A surface that mixes positively charged side chains with exposed nonpolar ones poses a double problem for a binder, which must cover the greasy groups without stranding the neighbouring charges away from water. The site studied here, on a bacterial bacteriocin-protection protein, was of this kind, and the binder was a nanobody of 116 residues.

Target sequence: MKLIKTRVPMDLSKALAVASPARDLWADITPIARRDWILWISSAKQPETRKRRIKKACVMLGSGQRRVCCFGGIKWLMKSQRF

Starting nanobody: QVQLVESGGGLVQPRGSLRLSCAASGFTFSIFSMSWYRQAPGKEREMVSTIEFIDGDTNYSDSVKGRFTISRDNAKNTVYLHMNSLKPEDTAVYYCNAEDPGSSPWGQGTQVTVSS

Here is the predicted structure of the unmutated complex.
């Protein structure tokens, strides 16, 4: 079994490097949390959406939000999701 | 699997208004966003509007900014596109699309025709 390390996309890595509070939290959160942030950003169908999600990730991480919602690690949203 | 049904299209006069609906049913998976797209005959499908589910943020293409509004009614599992100040160039089949981690289902579309 191979330990899977999720690669950080270059555009996200660059944005984190210049966003000091977000960079610090990114280094402290779990690998599963990082994977979920990356999945959310990488799932964007439009380049503009991807750019907005990278900006939002830096803001959210910088404010202390360790997890993006809507994934297996955030079961509250999955259970209570109303479309 | 999420299933999507668009409705509310029709024939409308220029400067008129319509409200499109995208009703969702099925699985209780997390959806990252819902989007409206449109496709006129002989043209590529283009993004019209998107609503992010994590924070409710909305985004619009330049061609519809200020005229169209996307909104969400969680009680009805429905996303709307409120179209105002309609122009003949808005004539197209309008589709909704859900962004989820696995697949991105499309609805069948609803025709909007803006007559001259």

Nothing was measured in the laboratory: all structures, contacts and outcomes were computed predictions. Residues are numbered sequentially along each chain, without an antibody numbering scheme.

Initially, the binder's Phe32 (CDR1) and Ile54 (CDR2) lay against target Trp40. Its Glu52 (CDR2) and Glu99 (CDR3) formed salt bridges with target Arg53, as did Asp55 and Asp57 (CDR2) with target Lys56. Each variant was built on the best design so far, termed the working design.

## Variant 1

The binder bearing Phe29 to Lys and Ser104 to Trp was predicted to hold the target better than the starting nanobody, and became the working design. In CDR3, Trp104 packed against target Lys45, replacing the serine's hydrogen bond. In CDR1, position 29 lost marginal contacts with target Met78 and Gln81. The pose shifted, and binder Glu99 gained a hydrogen bond to target Ser43. An indole can cover the aliphatic stem of a lysine, although this comparison could not apportion the gain.

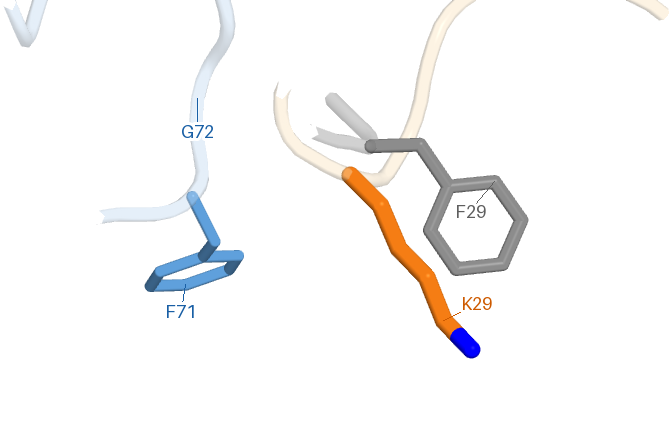
Phe29 to Lys near target Phe71 and Gly72, with the old binder laid onto the new pose (old side chain gray, new orange, target residues blue). In every panel, a dashed line is a polar contact in that particular model; the text counts only contacts that most of the models share.

## Variant 2

With the working design as the baseline, Phe27 to Gln and Ser33 to Arg lowered predicted affinity. Both lay in CDR1, where position 27 had no stable target contact in either form. Ser33 had only grazed target Arg53, whereas Arg33 placed another positive charge beside it. Repulsion was a plausible cause, though the mutations were not separated.

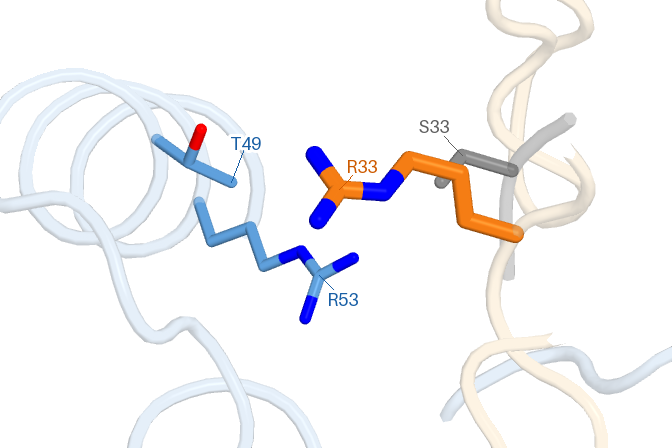
Ser33 to Arg beside target Thr49 and Arg53.

## Variant 3

Compared with the working design, Ser30 to Phe with Trp104 to Asn gave weaker modelled binding. In CDR1, Phe30 reached target Asp36 and Leu39, where serine had merely brushed target Gly72 and Gly73. Asn104, however, kept little of the packing against target Lys45. That loss may have outweighed the new contacts, or the added ring may itself have fitted poorly.

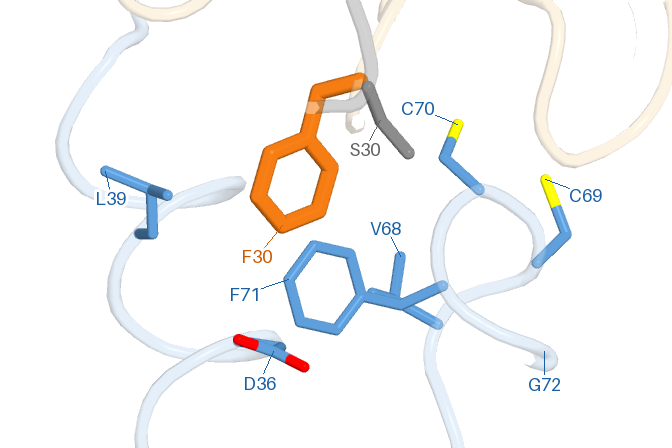
Ser30 to Phe among target residues including Asp36, Leu39 and Phe71.

## Variant 4

The Asn59 to Gln variant seemed, in the prediction, to bind more strongly than the working design, and was carried forward. This CDR2 asparagine had originally hydrogen-bonded to target Arg52 but by now scarcely reached it. Glutamine packed against the arginine in an adjusted pose, presumably because its extra methylene extended the reach of the same neutral amide.

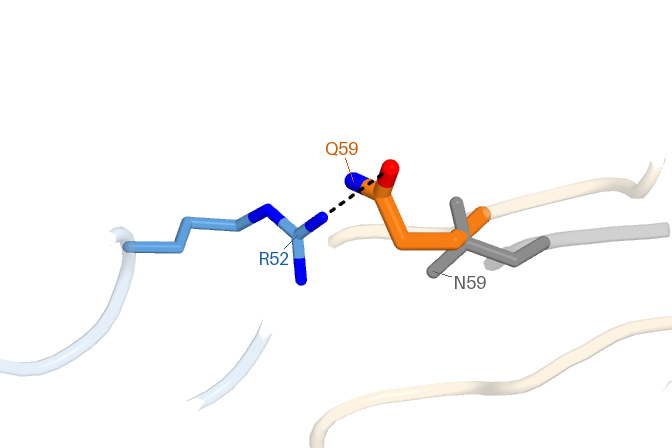
Asn59 to Gln beside target Arg52.

## Variant 5

Under Phe32 to Ile and Phe53 to Leu, the computed interface became weaker. Phe32 had spanned target Leu39, Trp40, Ser43 and Phe71, of which isoleucine retained only Trp40. In CDR2, position 53 exchanged target Ile74 for Trp76. The smaller, branched isoleucine probably could not replace a broad aromatic face, although Leu53 may have shared the cost.

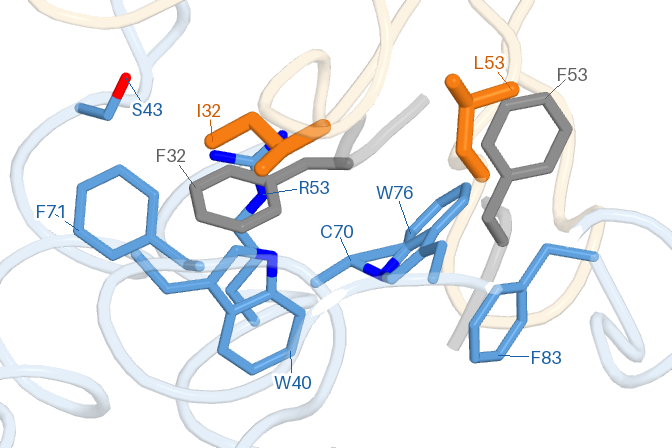
Phe32 to Ile and Phe53 to Leu, with target residues including Trp40, Ser43, Phe71 and Trp76.

## Variant 6

The binder bearing Gly26 to Asn was predicted to bind about as well as the working design, and the mutation was not retained. Neither residue at this CDR1 position engaged the target consistently, so there was apparently little to gain or lose.

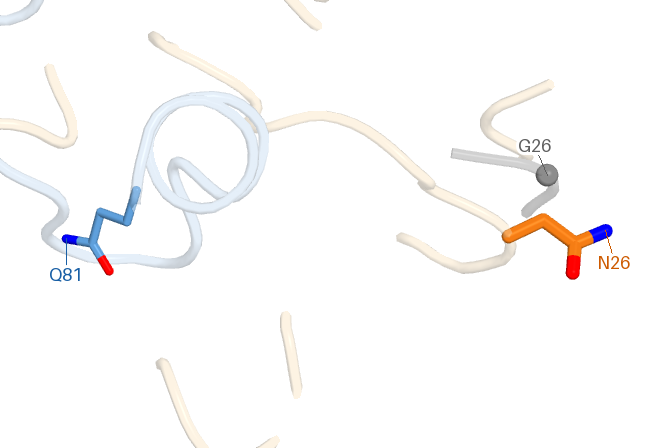
Gly26 to Asn, with target Gln81.

## Variant 7

Relative to the working design, Glu52 to Gln and Glu99 to Asp sharply lowered predicted affinity. Both glutamates had paired with target Arg53, and Glu99 had also packed against and hydrogen-bonded to target Ser43. The variant could not be placed reliably, leaving its contacts unknown. Neutralising one carboxylate while shortening the other's side chain plausibly disrupted the pairing around the arginine.

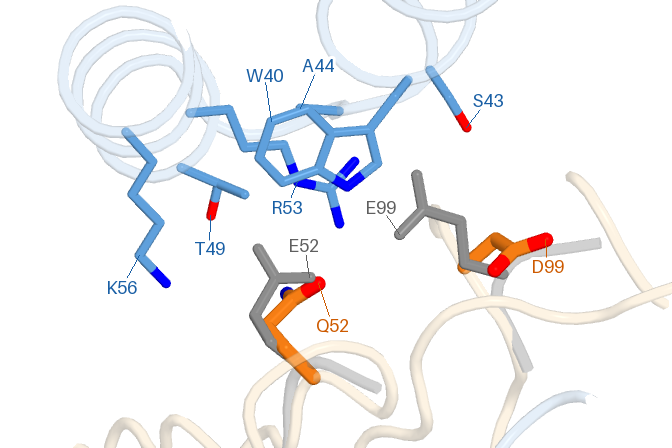
Glu52 to Gln and Glu99 to Asp, laid onto the earlier pose near target Ser43, Arg53 and Lys56.

## Variant 8

Set against the working design, Lys29 to Arg with Asp55 to Trp gave stronger predicted binding, and both mutations were kept. Position 55 surrendered its salt bridge to target Lys56 and, in a shifted pose, packed against target Trp37, Trp40, Lys56, Met60 and Val68. Arg29 lightly touched target Leu77 and Ser80, where lysine had had no steady partner. Burial of a largely nonpolar patch could repay the loss of an ion pair, but this variant alone did not establish that.

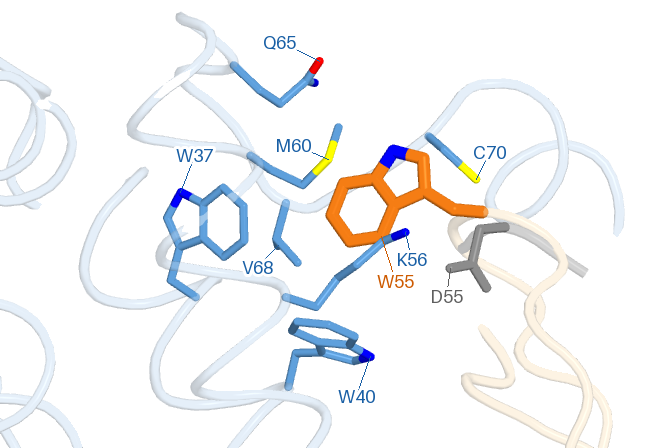
Asp55 to Trp among target Trp37, Trp40, Lys56, Met60 and Val68.

## Variant 9

With Thr28 to Val and Ile54 to Val, the modelled interface weakened. In CDR1, position 28 lost glancing contacts with target Leu77, Lys79 and Ser80. Val54 kept target Trp40 and Val68 and added Met60, and binder Gln59 gained a hydrogen bond to target Arg52. However, binder Trp55 came away from target Trp37 and Val68, suggesting that the altered pose cost more packing than it supplied.

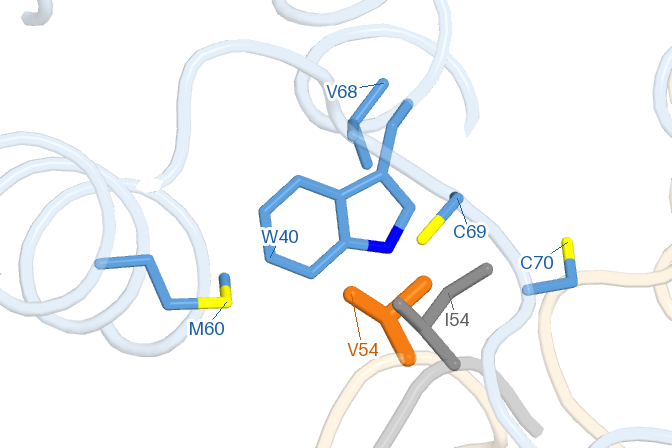
Ile54 to Val near target Trp40, Met60 and Val68.

## Variant 10

The binder carrying Asp100 to Val was expected to hold the target about as well as the working design, which stayed unchanged. Although the pose moved, neither side chain at this CDR3 position made a lasting target contact, consistent with its tolerance of such different chemistry.

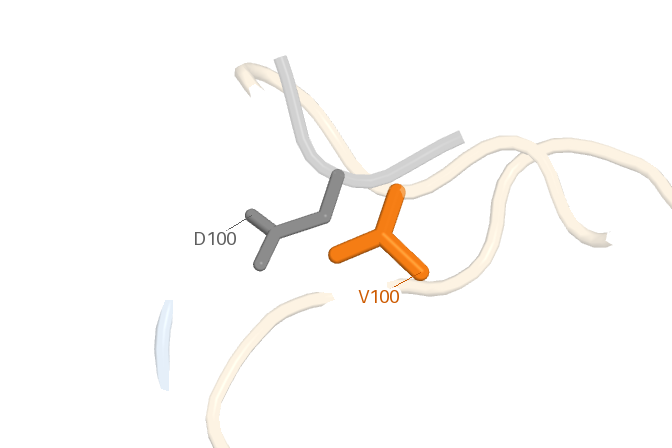
Asp100 to Val, with no target residue close enough to be drawn.

## Variant 11

Taking the working design as the reference, Ser30 to Leu and Phe53 to Thr left predicted affinity near baseline, and neither was adopted. Thr53 lost the ring's packing against target Trp76, while position 30 moved from target Leu77 onto that same tryptophan. One nonpolar contact may have compensated for the other, or both may have mattered little.

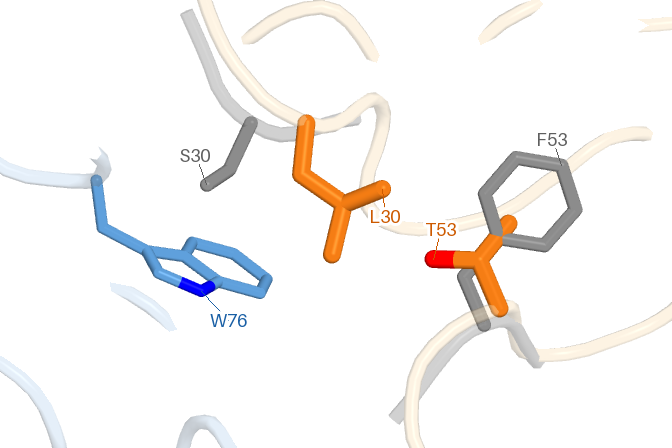
Ser30 to Leu and Phe53 to Thr around target Trp76, with the old binder laid onto the new pose.

## Variant 12

In comparison with the working design, Glu99 to Lys gave far weaker computed binding. No reliable pose emerged. Glutamate had supplied a salt bridge to target Arg53 and a hydrogen bond and packing to target Ser43, whereas lysine would bring a like charge towards the arginine. This single mutation identified position 99 as highly sensitive, most likely because of its charge pairing.

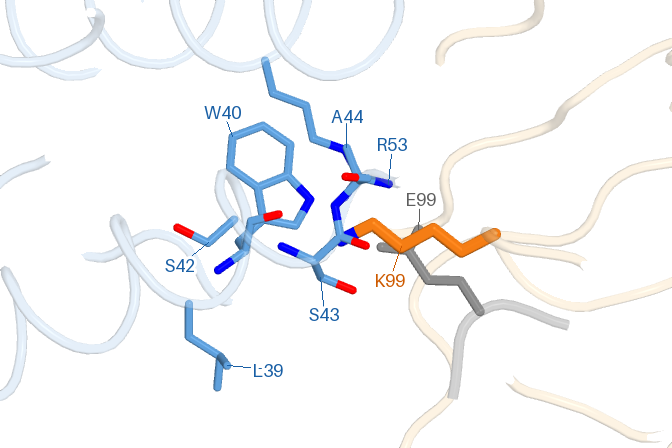
Glu99 to Lys, laid onto the earlier pose near target Trp40, Ser43 and Arg53.

## Variant 13

The variant with Phe27 to Leu and Trp55 to Gln appeared, as modelled, to bind less strongly than the working design. Position 27 again had no persistent target contact. Of the patch that Trp55 had covered, the smaller, polar glutamine reached only target Trp40. Lost packing was the likelier explanation, though an indirect effect of Leu27 was not excluded.

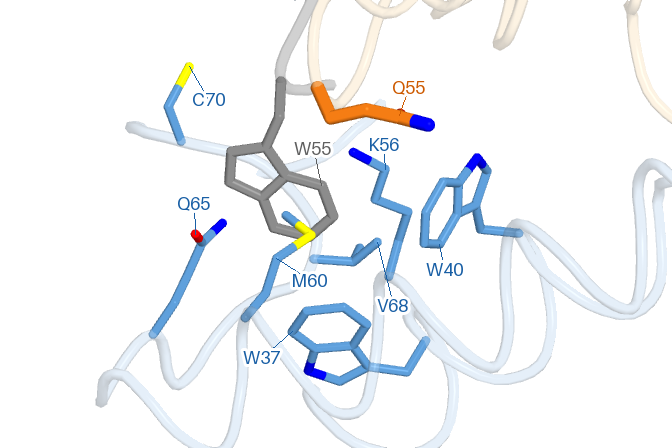
Trp55 to Gln facing target Trp37, Trp40, Lys56, Met60 and Val68.

## Variant 14

Under Trp55 to Asp, the predicted interface became weaker. The reversion restored the salt bridge to target Lys56, and binder Ile54 gained contact with target Met60, but the indole's broad packing disappeared. Because Arg29 remained, this comparison isolated position 55 and supported the inference that covering the patch was worth more than the ion pair.

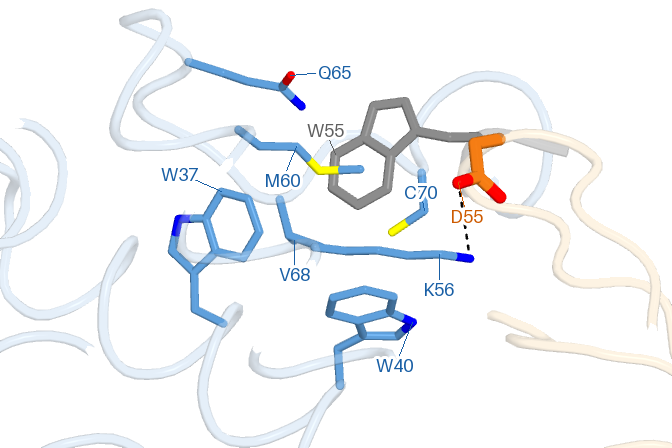
Trp55 to Asp beside target Lys56, with Trp37, Trp40, Met60 and Val68.

## Variant 15

The binder bearing Phe32 to Met and Asp57 to Gln was predicted to bind far worse than the working design. Met32 preserved contact with target Leu39, Trp40 and Ser43 and added Ile74. Gln57 still lay against target Lys56, but without a salt bridge. Losing that charge pair, or trading a rigid ring for a flexible chain, may have been responsible, although the contacts did not fully explain so large a decline.

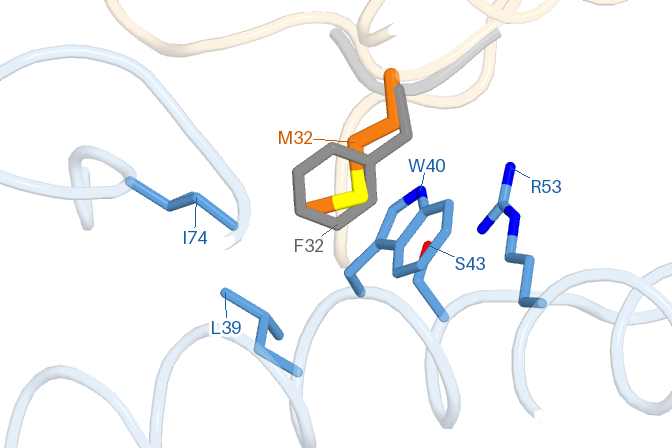
Phe32 to Met near target Leu39, Trp40, Ser43 and Ile74, with the old binder laid onto the new pose.

## Variant 16

From the baseline of the working design, Trp104 to Asp reduced computed affinity. Despite its complementary charge, aspartate made no stable contact with target Lys45, against which tryptophan had packed. Binder Phe32 also lost target Leu39, and binder Glu99 lost its hydrogen bond and packing with target Ser43. The indole may therefore have helped to seat other parts of the interface.

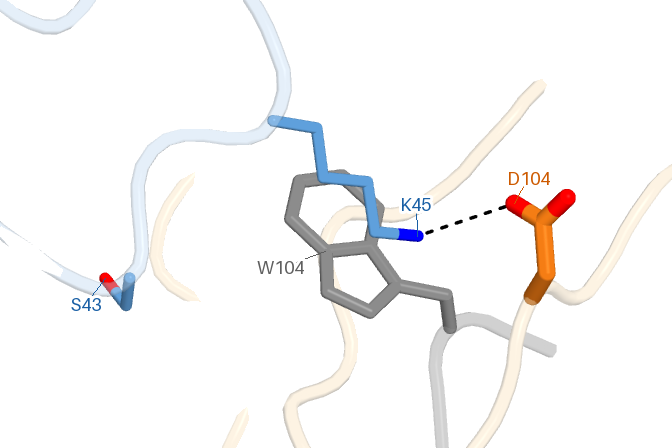
Trp104 to Asp near target Ser43 and Lys45.

## Variant 17

Against the working design, Phe53 to Tyr with Glu99 to Leu gave much weaker predicted binding. The complex could not be modelled with confidence, so it was unclear whether tyrosine preserved the packing against target Trp76. Leucine could reproduce neither the salt bridge to target Arg53 nor the side-chain hydrogen bonding of glutamate. The result agreed with variant 12, though Tyr53 may have contributed.

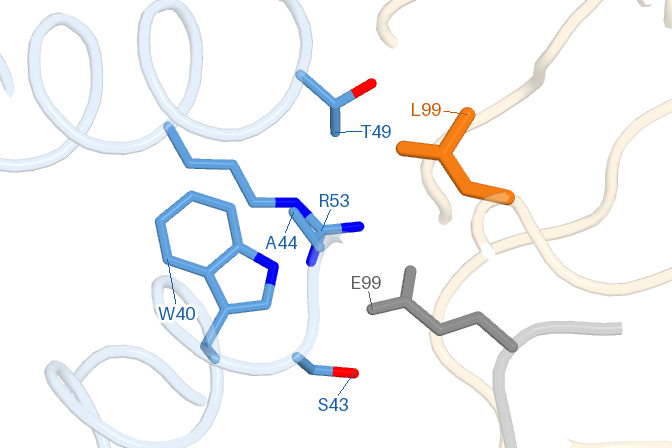
Glu99 to Leu, laid onto the earlier pose near target Trp40, Ser43 and Arg53.

## The resulting design and the preferences of the site

The best design overall was variant 8, which differed from the start by Phe29 to Arg, Asp55 to Trp, Asn59 to Gln and Ser104 to Trp. It was predicted to bind far better than the starting nanobody, with moderate confidence in the modelled interface.

Final nanobody: QVQLVESGGGLVQPRGSLRLSCAASGFTRSIFSMSWYRQAPGKEREMVSTIEFIWGDTQYSDSVKGRFTISRDNAKNTVYLHMNSLKPEDTAVYYCNAEDPGSWPWGQGTQVTVSS

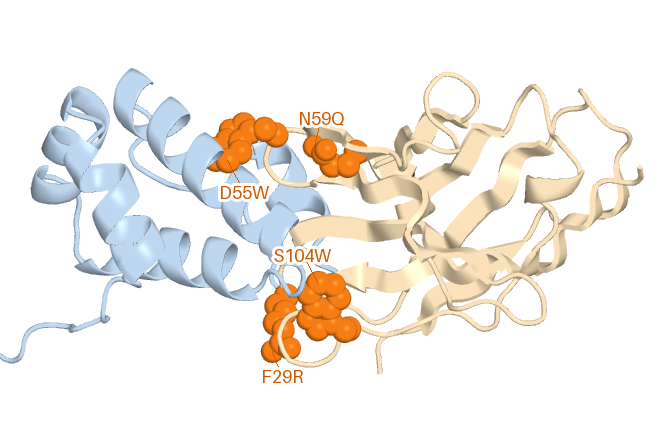
The final complex, with the target pale blue, the binder pale orange and side chains differing from the start as orange spheres.

The predictions favoured broad nonpolar packing around target Trp40, supplied by the binder's Trp55, Ile54 and Phe32, together with Trp104 against target Lys45. At both 55 and 104, tryptophan outperformed aspartate despite the nearby lysine. Glutamine was preferred to asparagine at binder position 59, beside target Arg52. The predictions also favoured acidic partners for target Arg53 and Lys56, most clearly binder Glu99, accompanied by Glu52 and Asp57. Support for Phe32, Glu52, Ile54 and Asp57 came only from paired mutations and was correspondingly less certain.

Binder positions 26 and 100 tolerated the substitutions tried, as did 30 and 53 when changed together to leucine and threonine. The predictions argued against removing or reversing the remaining interface carboxylates, placing positive charge beside target Arg53, and replacing the aromatic side chains at 32, 55 and 104 with smaller ones.